# A nanobody against a RelE/ParE family toxin

Target, a type II toxin-antitoxin system RelE/ParE family toxin from Sphingobacteriaceae: MNHILRYSPDAETDLDEIDEYYTDISSSVVKNFFKEFFETIAFIEQDPKLFQVRYRGIRIAPMYRYPYGIHYIHNQNSITILRVLHTKRYFK

Starting nanobody, numbered sequentially along its chain: QVQLQESGGGLVQPGGSLRLSCAASGLTHDKYMMSWYRQAPGKERELVATTILAIDFAQYADSVKGRFTISRDNAKNTVSLQMNSLKPEDTAVYYCNLDDLLDSDGPDYWGQGTQVTVSS

This is the structural model for those sequences.
């Protein structure tokens, strides 16, 4: 099932900061982060309700190898990626 | 099957502008990281700018921030690099690079390069 996938400006900023952080470590780490990021997005697209609502209607899909979660909402046929936050920053 | 075609290089005076384009064919999705690299004679290839086709963001090397702008045309699978306020130190062969973010073991793709020369 195809959903309309959108990234909020805040999520784009989060990804920009993550890219900059990992680029200081290694370009291969950056590429691997984004490979897992898009793998996680694919899980959300396949089953948007897979991850339970955590707060204010927002669901969190955790990444496996990286300490980040993808915060999103699902409304009808759309998925909006709101934030990509480090696990220590999940609480609001 | 993925092919990259660069264009737009040339000779320009200091302070001038050029616009590079990289057209990609054979793409099957939009989860590609597309980057511009450059290599001056006797120097290592360095990253200049990067974007991802699926996500609206851009990263730049410190040496080009504020002067270069990367942009995407997803309808044509084209990434452009607008280069303003060019300096002699920007002289290099510029390469387009594409990495498939859904294929963890797949190769990078590289264009043949386009020469940019900034001379007085």
């Amino acid at each position: 099932m195809n959903h309309i996938l959108r990234y909020s400006p805040d999520a784009e900023t989060d990804l920009d900061e993550i890219d900059e952080y990992y680029t200081d470590i290694s370009s291969s780490v950056v590429k691997n982060f984004f490979k897992e990021f898009f793998e996680t997005i694919a899980f959300i697209e396949q089953d948007p309700k897979l991850f339970q609502v955590r707060y204010r209607g927002i669901r969190i899909a955790p990444m496996y190898r990286y300490p980040y979660g993808i915060h999103y909402i699902h409304n009808q046929n759309s998925i909006t990626i709101l934030r990509v936050l480090h696990t220590k920053r999940y609480f609001k | 099957q993925v092919q990259l075609q660069e264009s737009g290089g040339g000779l320009v005076q200091p302070g001038g502008s050029l616009r590079l384009s990289c057209a990609a064919s054979g793409l099957t999705h939009d989860k590609y990281m597309m980057s511009w690299y450059r290599q001056a004679p006797g120097k290592e290839r360095e990253l200049v700018a990067t974007t991802i086709l699926a996500i609206d963001f851009a990263q730049y090397a410190d040496s080009v921030k504020g002067r270069f702008t990367i942009s995407r045309d997803n309808a044509k699978n084209t990434v452009s690099l607008q280069m303003n306020s060019l300096k002699p130190e920007d002289t290099a062969v510029y390469y387009c690079n594409l990495d498939d973010l859904l294929d963890s073991d797949g190769p990078d793709y590289w264009g043949q390069g386009t020469q940019v020369t900034v001379s007085s």

Every structure here was computed rather than measured, and every verdict on binding is a prediction drawn from a modelled interface.

## Round 1: Lys31Arg

Lys31, in the nanobody's CDR1, was replaced by arginine. It had no contacts that could be trusted, since the starting design could not be placed reliably on the toxin.

The variant scored above the start and became the best design so far. Arg31 lay against the toxin's Phe38 and formed a salt bridge with its Glu45. Lysine is also positive, so the gain probably came from arginine's longer reach and flat guanidinium group, which suit both an aromatic ring and a carboxylate.

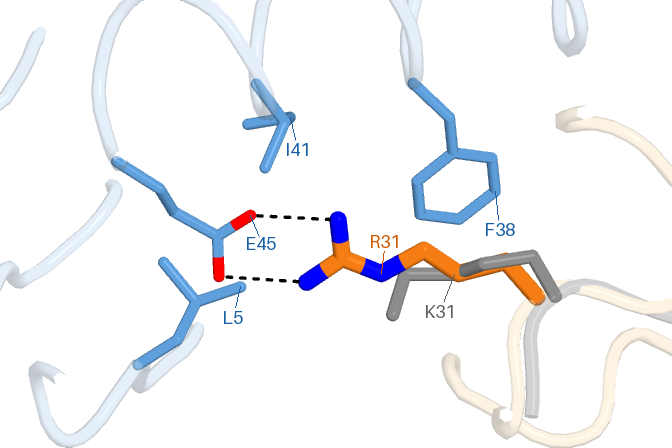
Lys31Arg near the toxin's Leu5, Phe38, Ile41 and Glu45, with the old side chain gray, the new one orange and toxin residues blue. Only one of the repeated predictions is pictured each time, with dashes for its possible hydrogen bonds; a bond that most other predictions lack is treated as absent in the text.

## Round 2: Leu102Phe

Leu102 of CDR3, which only grazed the toxin's Phe38, was changed to phenylalanine.

This design scored below the best so far and was dropped. Its position on the toxin became uncertain, leaving no contacts to explain the loss. A rigid ring may have fitted this marginal site less easily than leucine.

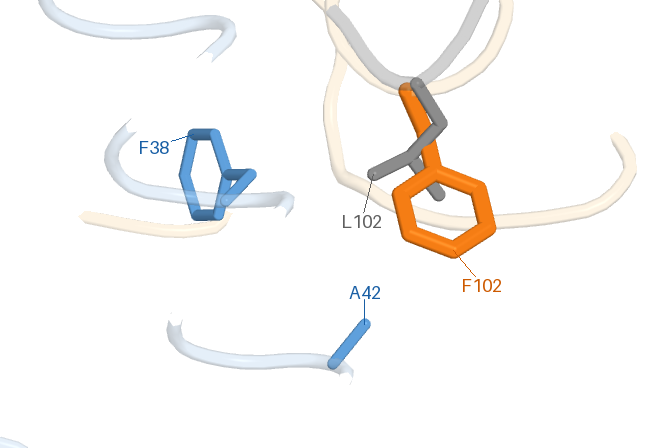
Leu102Phe beside the toxin's Phe38 and Ala42.

## Round 3: Asp99Tyr

In CDR3, Asp99 formed a salt bridge with the toxin's Lys31. The substitution put tyrosine in its place.

The result scored below the best design so far, and aspartate stayed. Again the model found no dependable arrangement for the complex. Tyrosine both removed a charge and added a bulky ring, and this round could not separate the two effects.

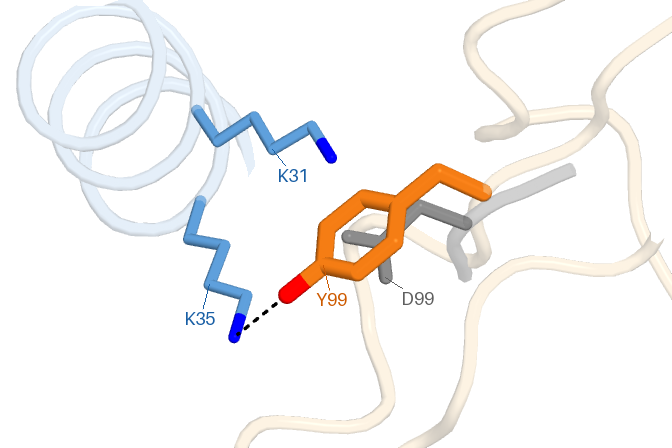
Asp99Tyr with the toxin's Lys31 and Lys35.

## Round 4: Gln59His

Gln59, in CDR2, rested against the toxin's Asp19 and hydrogen-bonded to it. It was exchanged for histidine.

Scoring above the best design so far, this variant took its place. His59 preserved both interactions with Asp19 and also touched the toxin's Thr23, although the nanobody's Phe57 lost contact with the toxin's Asp16. The imidazole ring probably helped by covering more of the helix while still offering a hydrogen bond.

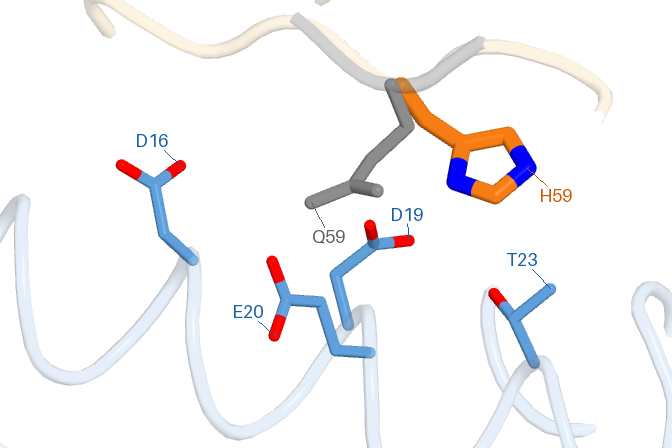
Gln59His alongside the toxin's Asp16, Asp19, Glu20 and Thr23.

## Round 5: Asp56Asn

Asp56 of CDR2 sat close to the toxin's Glu12, bringing two negative charges together. It became asparagine.

The substitution scored above the best design so far and was carried forward. Asn56 settled against Glu12, while the neighbouring Ile55 lost touch with the toxin's Leu15. Since asparagine has nearly the shape of aspartate without its charge, relief of repulsion was the likely benefit.

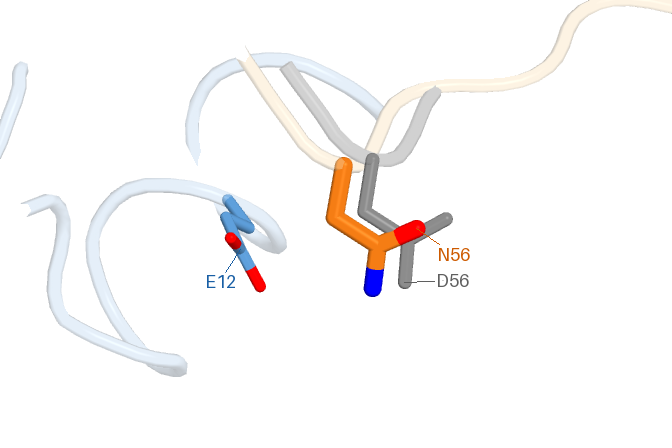
Asp56Asn next to the toxin's Glu12.

## Round 6: Leu101Pro

Proline was substituted for Leu101, a CDR3 residue lying across the toxin's Phe34, Lys35 and Phe38.

The proline variant scored below the best design so far and was set aside. Pro101 reached only Lys35, and the nanobody's Ala54 also parted from Phe38. In CDR2, Ile55 regained the toxin's Leu15 and Asn56 made a backbone hydrogen bond with its Glu12. These gains apparently could not repay the uncovering of two aromatic rings, and proline may also have constrained the loop.

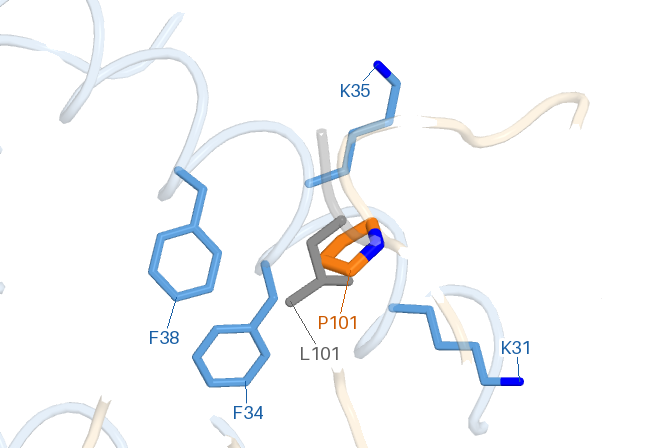
Leu101Pro facing the toxin's Lys31, Phe34, Lys35 and Phe38.

## Round 7: Met33Phe

Met33 in CDR1, which leaned on the toxin's Phe34, was replaced by phenylalanine.

The two designs scored about level, so methionine was retained. Phe33 touched the toxin's Lys31 as well as Phe34. The nanobody's Ile55 picked up the toxin's Leu15 and Phe37, and its Ser104 met the toxin's Lys35. Why these additions brought no advantage was unclear, but either hydrophobic side chain seemed acceptable here.

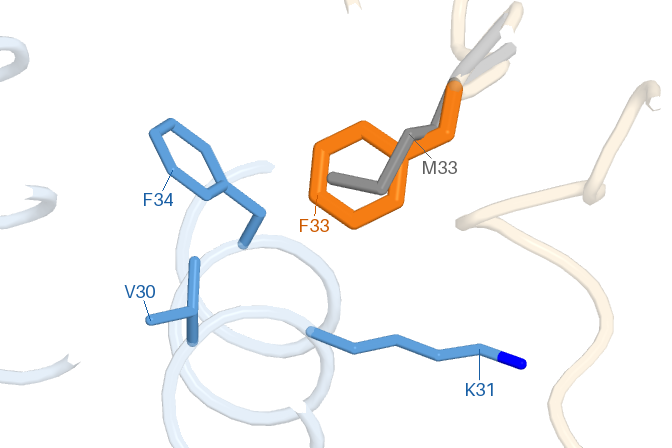
Met33Phe with the toxin's Val30, Lys31 and Phe34.

## Round 8: Phe57Trp and Gly106Asp

Two substitutions came together. Phe57 of CDR2, in contact with the toxin's Asp19 and Phe34, became tryptophan. Gly106 of CDR3, which had no lasting contact with the toxin, became aspartate.

The pair scored above the best design so far, and both were kept. Trp57 spread over the toxin's Leu15, Asp16, Asp19 and Phe34, while Asp106 formed salt bridges with its Lys31 and Lys35. Elsewhere, the nanobody's Ile55 gained the toxin's Leu15 and Phe37, Asp103 made a backbone hydrogen bond with Lys35, and Leu101 slipped off Phe34. A broader ring and a complementary charge were both plausible benefits, but neither was tested alone.

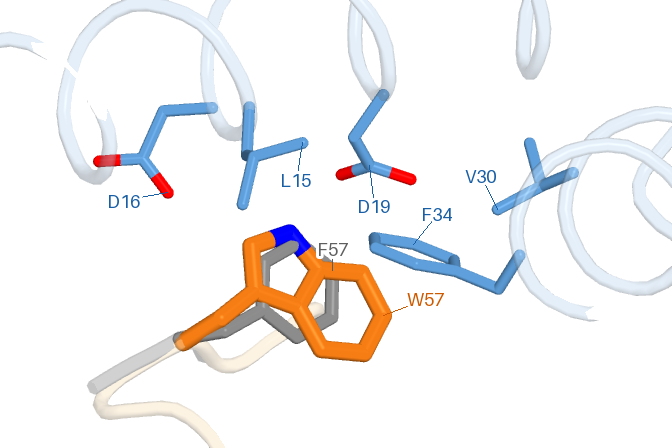
Phe57Trp among the toxin's Leu15, Asp16, Asp19, Val30 and Phe34.

## Round 9: Ser104Pro

Ser104, a CDR3 residue with no persistent hold on the toxin, was changed to proline.

The variant scored much the same as the best design so far and was not adopted. Pro104 likewise stayed clear of the toxin. The loop seemed to accept proline here, where there was no packing to lose.

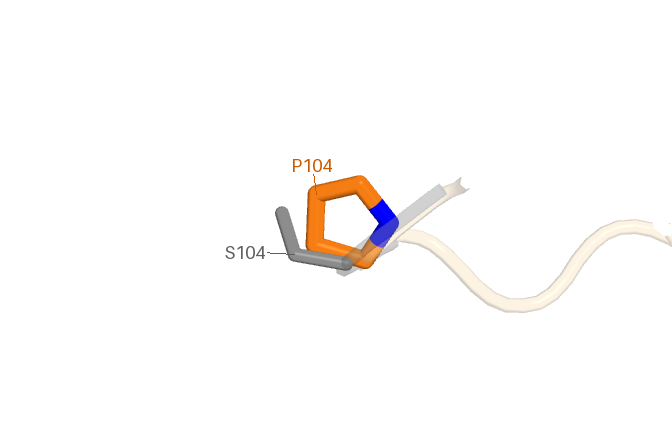
Ser104Pro, with no toxin residue near enough to be drawn.

## Round 10: Asp99Asn

Asparagine replaced the nanobody's Asp99, which both pressed against the toxin's Lys31 and formed a salt bridge with it.

This design scored on a par with the best so far, which remained in place. Asn99 merely brushed the toxin's Lys31 and Lys35, while the nanobody's Asp106 drew against Lys35. The salt bridge thus appeared dispensable, perhaps because Asp106 already paired with both lysines. Tyrosine's earlier penalty could therefore have reflected its bulk, or the absence of Asp106 at that stage.

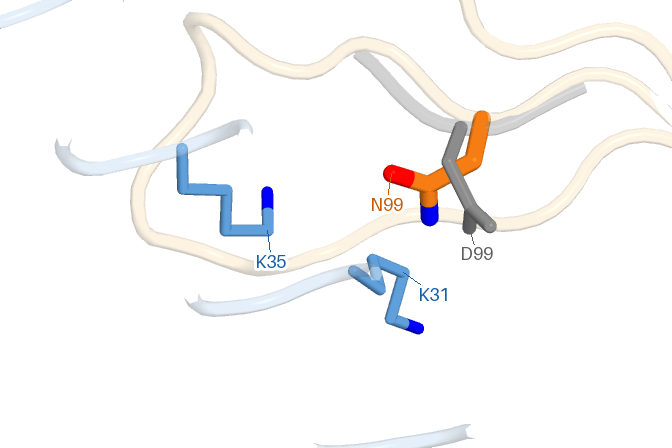
Asp99Asn near the toxin's Lys31 and Lys35.

## Round 11: Asp103Arg

Asp103 of CDR3 made a backbone hydrogen bond with the toxin's Lys35. Substitution with arginine reversed its charge.

The change scored neither above nor below the best design so far to any clear degree, and aspartate remained. Arg103 kept the same bond. Because that interaction ran through the backbone, the identity of the side chain probably mattered little.

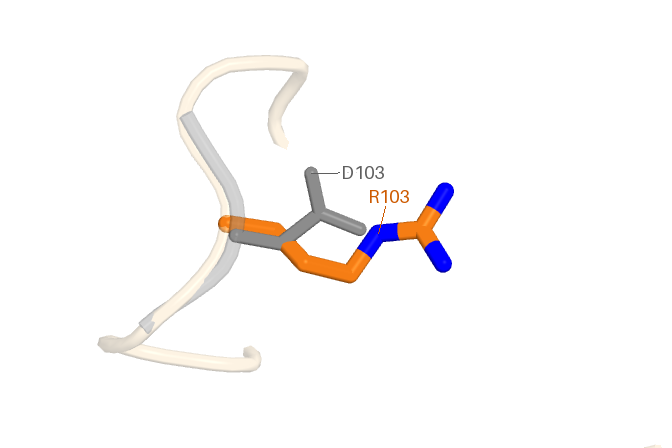
Asp103Arg, with no toxin residue within drawing range.

## Round 12: Ile52Leu

Ile52, in CDR2, nestled against the toxin's Phe34 and Phe38. It was exchanged for its isomer, leucine.

The variant scored roughly even with the best design so far and was not kept. Leu52 held Phe34 but no longer reached Phe38. The loss may have been tolerable because the nanobody's Arg31, Ala54, Ile55 and Leu101 still covered that ring.

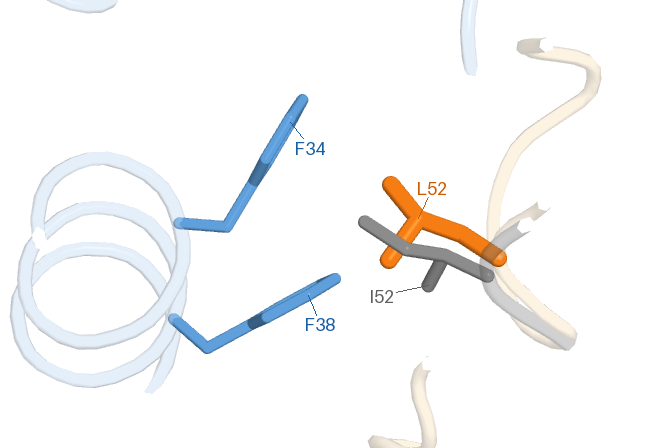
Ile52Leu against the toxin's Phe34 and Phe38.

## Round 13: Ile55Asp

Ile55 of CDR2 lay among the toxin's Tyr7, Leu15, Phe37 and Phe38. Aspartate was introduced in its place.

The design scored below the best so far and was discarded. Asp55 retained only Phe38, and the nanobody shifted on the toxin. Its Arg31 and Ala54 left Phe38, and its Ile52 left Phe34. New contacts linked the nanobody's Met33, Tyr37 and Leu47 to the toxin's Lys35, Lys31 and Ser27, respectively, with Tyr37 making a hydrogen bond. The likely cause was the cost of burying a carboxylate in a hydrophobic patch.

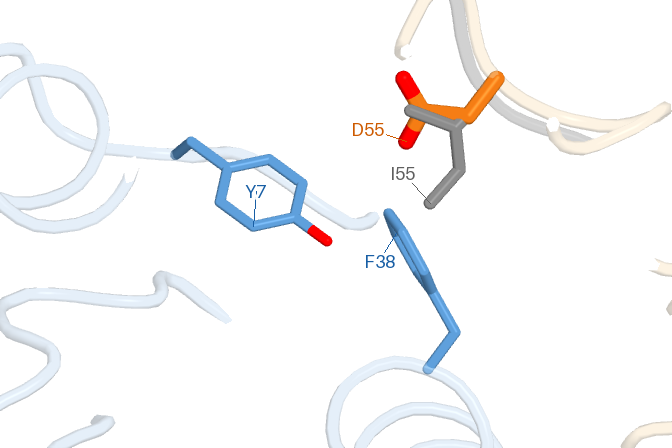
Ile55Asp near the toxin's Tyr7 and Phe38, with the old nanobody laid onto the new pose.

## Round 14: Ile55Leu and Leu101Lys

The nanobody's Ile55, touching the toxin's Tyr7, Leu15, Phe37 and Phe38, became leucine. At the same time Leu101, resting on the toxin's Lys35 and Phe38, became lysine.

The combination scored far below the best design so far, and neither substitution survived. The model could no longer settle on a binding position. Lys101 may have been repelled by Lys35, and leucine's different branching may have fitted the hydrophobic patch poorly, but the blame could not be divided.

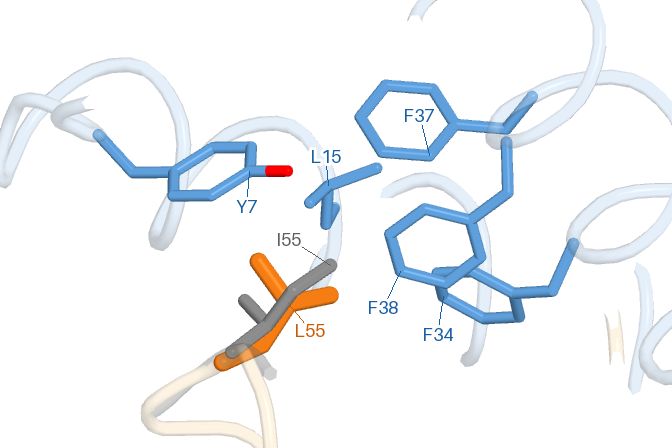
Ile55Leu with the toxin's Tyr7, Leu15, Phe34, Phe37 and Phe38.

## Round 15: Asp99Asn and Ser104Pro

Two CDR3 substitutions were revisited together: asparagine for Asp99, the salt-bridge partner of the toxin's Lys31, and proline for Ser104, which made no stable contact.

Together they scored about the same as the best design so far, which stood unchanged. Asn99 skimmed the toxin's Lys31 and Lys35, and Pro104 remained unengaged. Each behaved as it had alone, with no sign of cooperation.

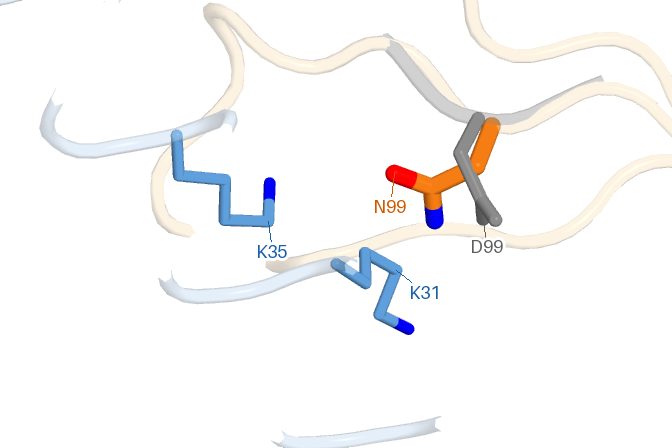
Asp99Asn beside the toxin's Lys31 and Lys35.

## Round 16: Ala58Lys and His59Gln

In CDR2, Ala58, in faint contact with the toxin's Asp16, became lysine. His59, which hydrogen-bonded to the toxin's Asp19 and lay against Asp19 and Thr23, reverted to glutamine.

This variant scored far below the best design so far and was abandoned. Lys58 found no steady partner despite the acidic helix nearby. Gln59 hydrogen-bonded to Asp19 and Thr23 but lacked histidine's packing. In CDR3, Asp103 lost its bond to the toxin's Lys35, and Asp106 its salt bridge to the toxin's Lys31. Round 4 suggested that the reversion contributed, though its share of this large drop remained unknown.

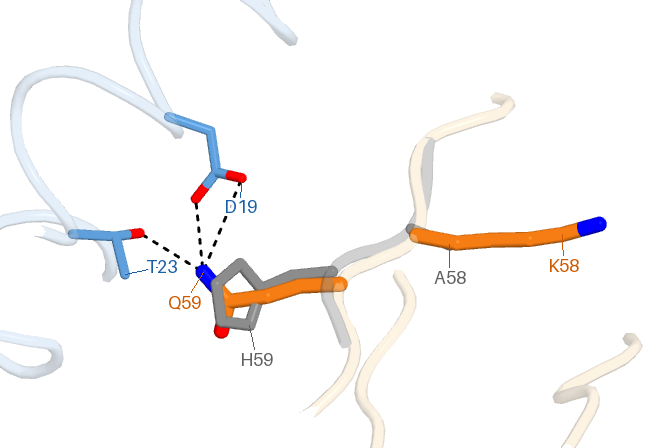
His59Gln and Ala58Lys near the toxin's Asp19 and Thr23.

## Round 17: Ala54Trp

Ala54 of CDR2, whose methyl group sat against the toxin's Phe38, was enlarged to tryptophan.

The substitution scored far below the best design so far, so alanine stayed. Trp54 made only glancing contact with the toxin's Tyr7, and the adjacent Ile55 lost the toxin's Leu15 and Phe37. The indole was probably too large for the space and pried its neighbour away from the hydrophobic patch.

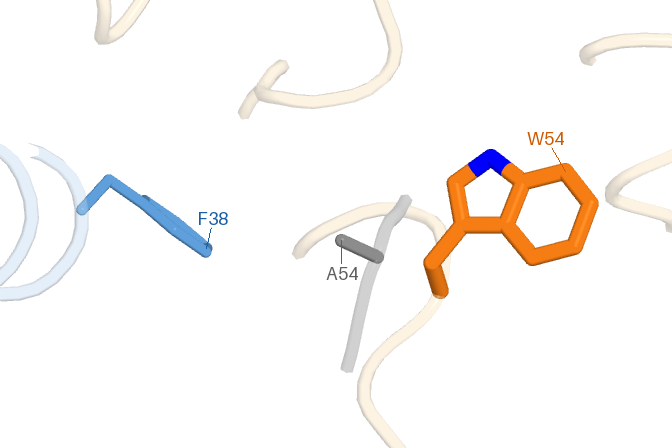
Ala54Trp next to the toxin's Phe38.

## What this target wants from a binder

The best design overall came from round 8 and carried Lys31Arg, Asp56Asn, Phe57Trp, Gln59His and Gly106Asp. It scored far above the start, with a confidently predicted interface.

Its sequence: QVQLQESGGGLVQPGGSLRLSCAASGLTHDRYMMSWYRQAPGKERELVATTILAINWAHYADSVKGRFTISRDNAKNTVSLQMNSLKPEDTAVYYCNLDDLLDSDDPDYWGQGTQVTVSS

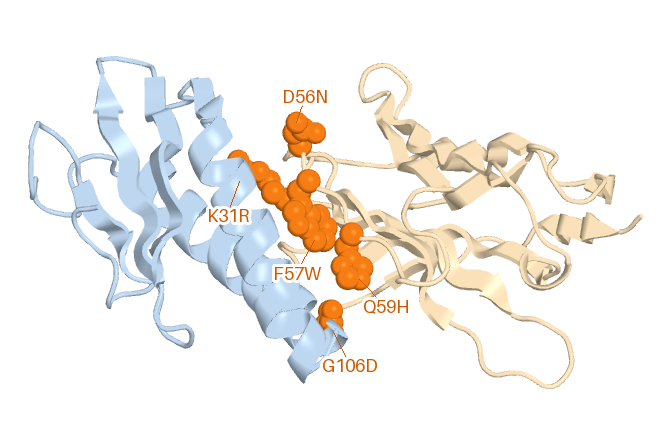
The final complex, with the toxin pale blue, the nanobody pale orange and the side chains that differ from the start as orange spheres.

The predictions favor close hydrophobic coverage of the toxin's Tyr7, Leu15, Phe34, Phe37 and Phe38. In the nanobody, that means a small residue at 54, isoleucine at 55, an aliphatic side chain at 52 and leucine at 101.

Around this core, they favor matching the local charge. The nanobody's Arg31 pairs with the toxin's Glu45, neutral Asn56 hydrogen-bonds to Glu12, and His59 engages Asp19 and Thr23. A broad tryptophan at 57 and an aspartate at 106, facing the toxin's Lys31 and Lys35, are supported as a pair. Nanobody positions 33, 103 and 104 appear tolerant, and 99 accepts asparagine with Asp106 present.

The modelling argues against acidic residues at 55 or 56, large rings at 54, 99 or 102, and proline at 101. It also disfavors combining Leu55 with Lys101, or Lys58 with Gln59.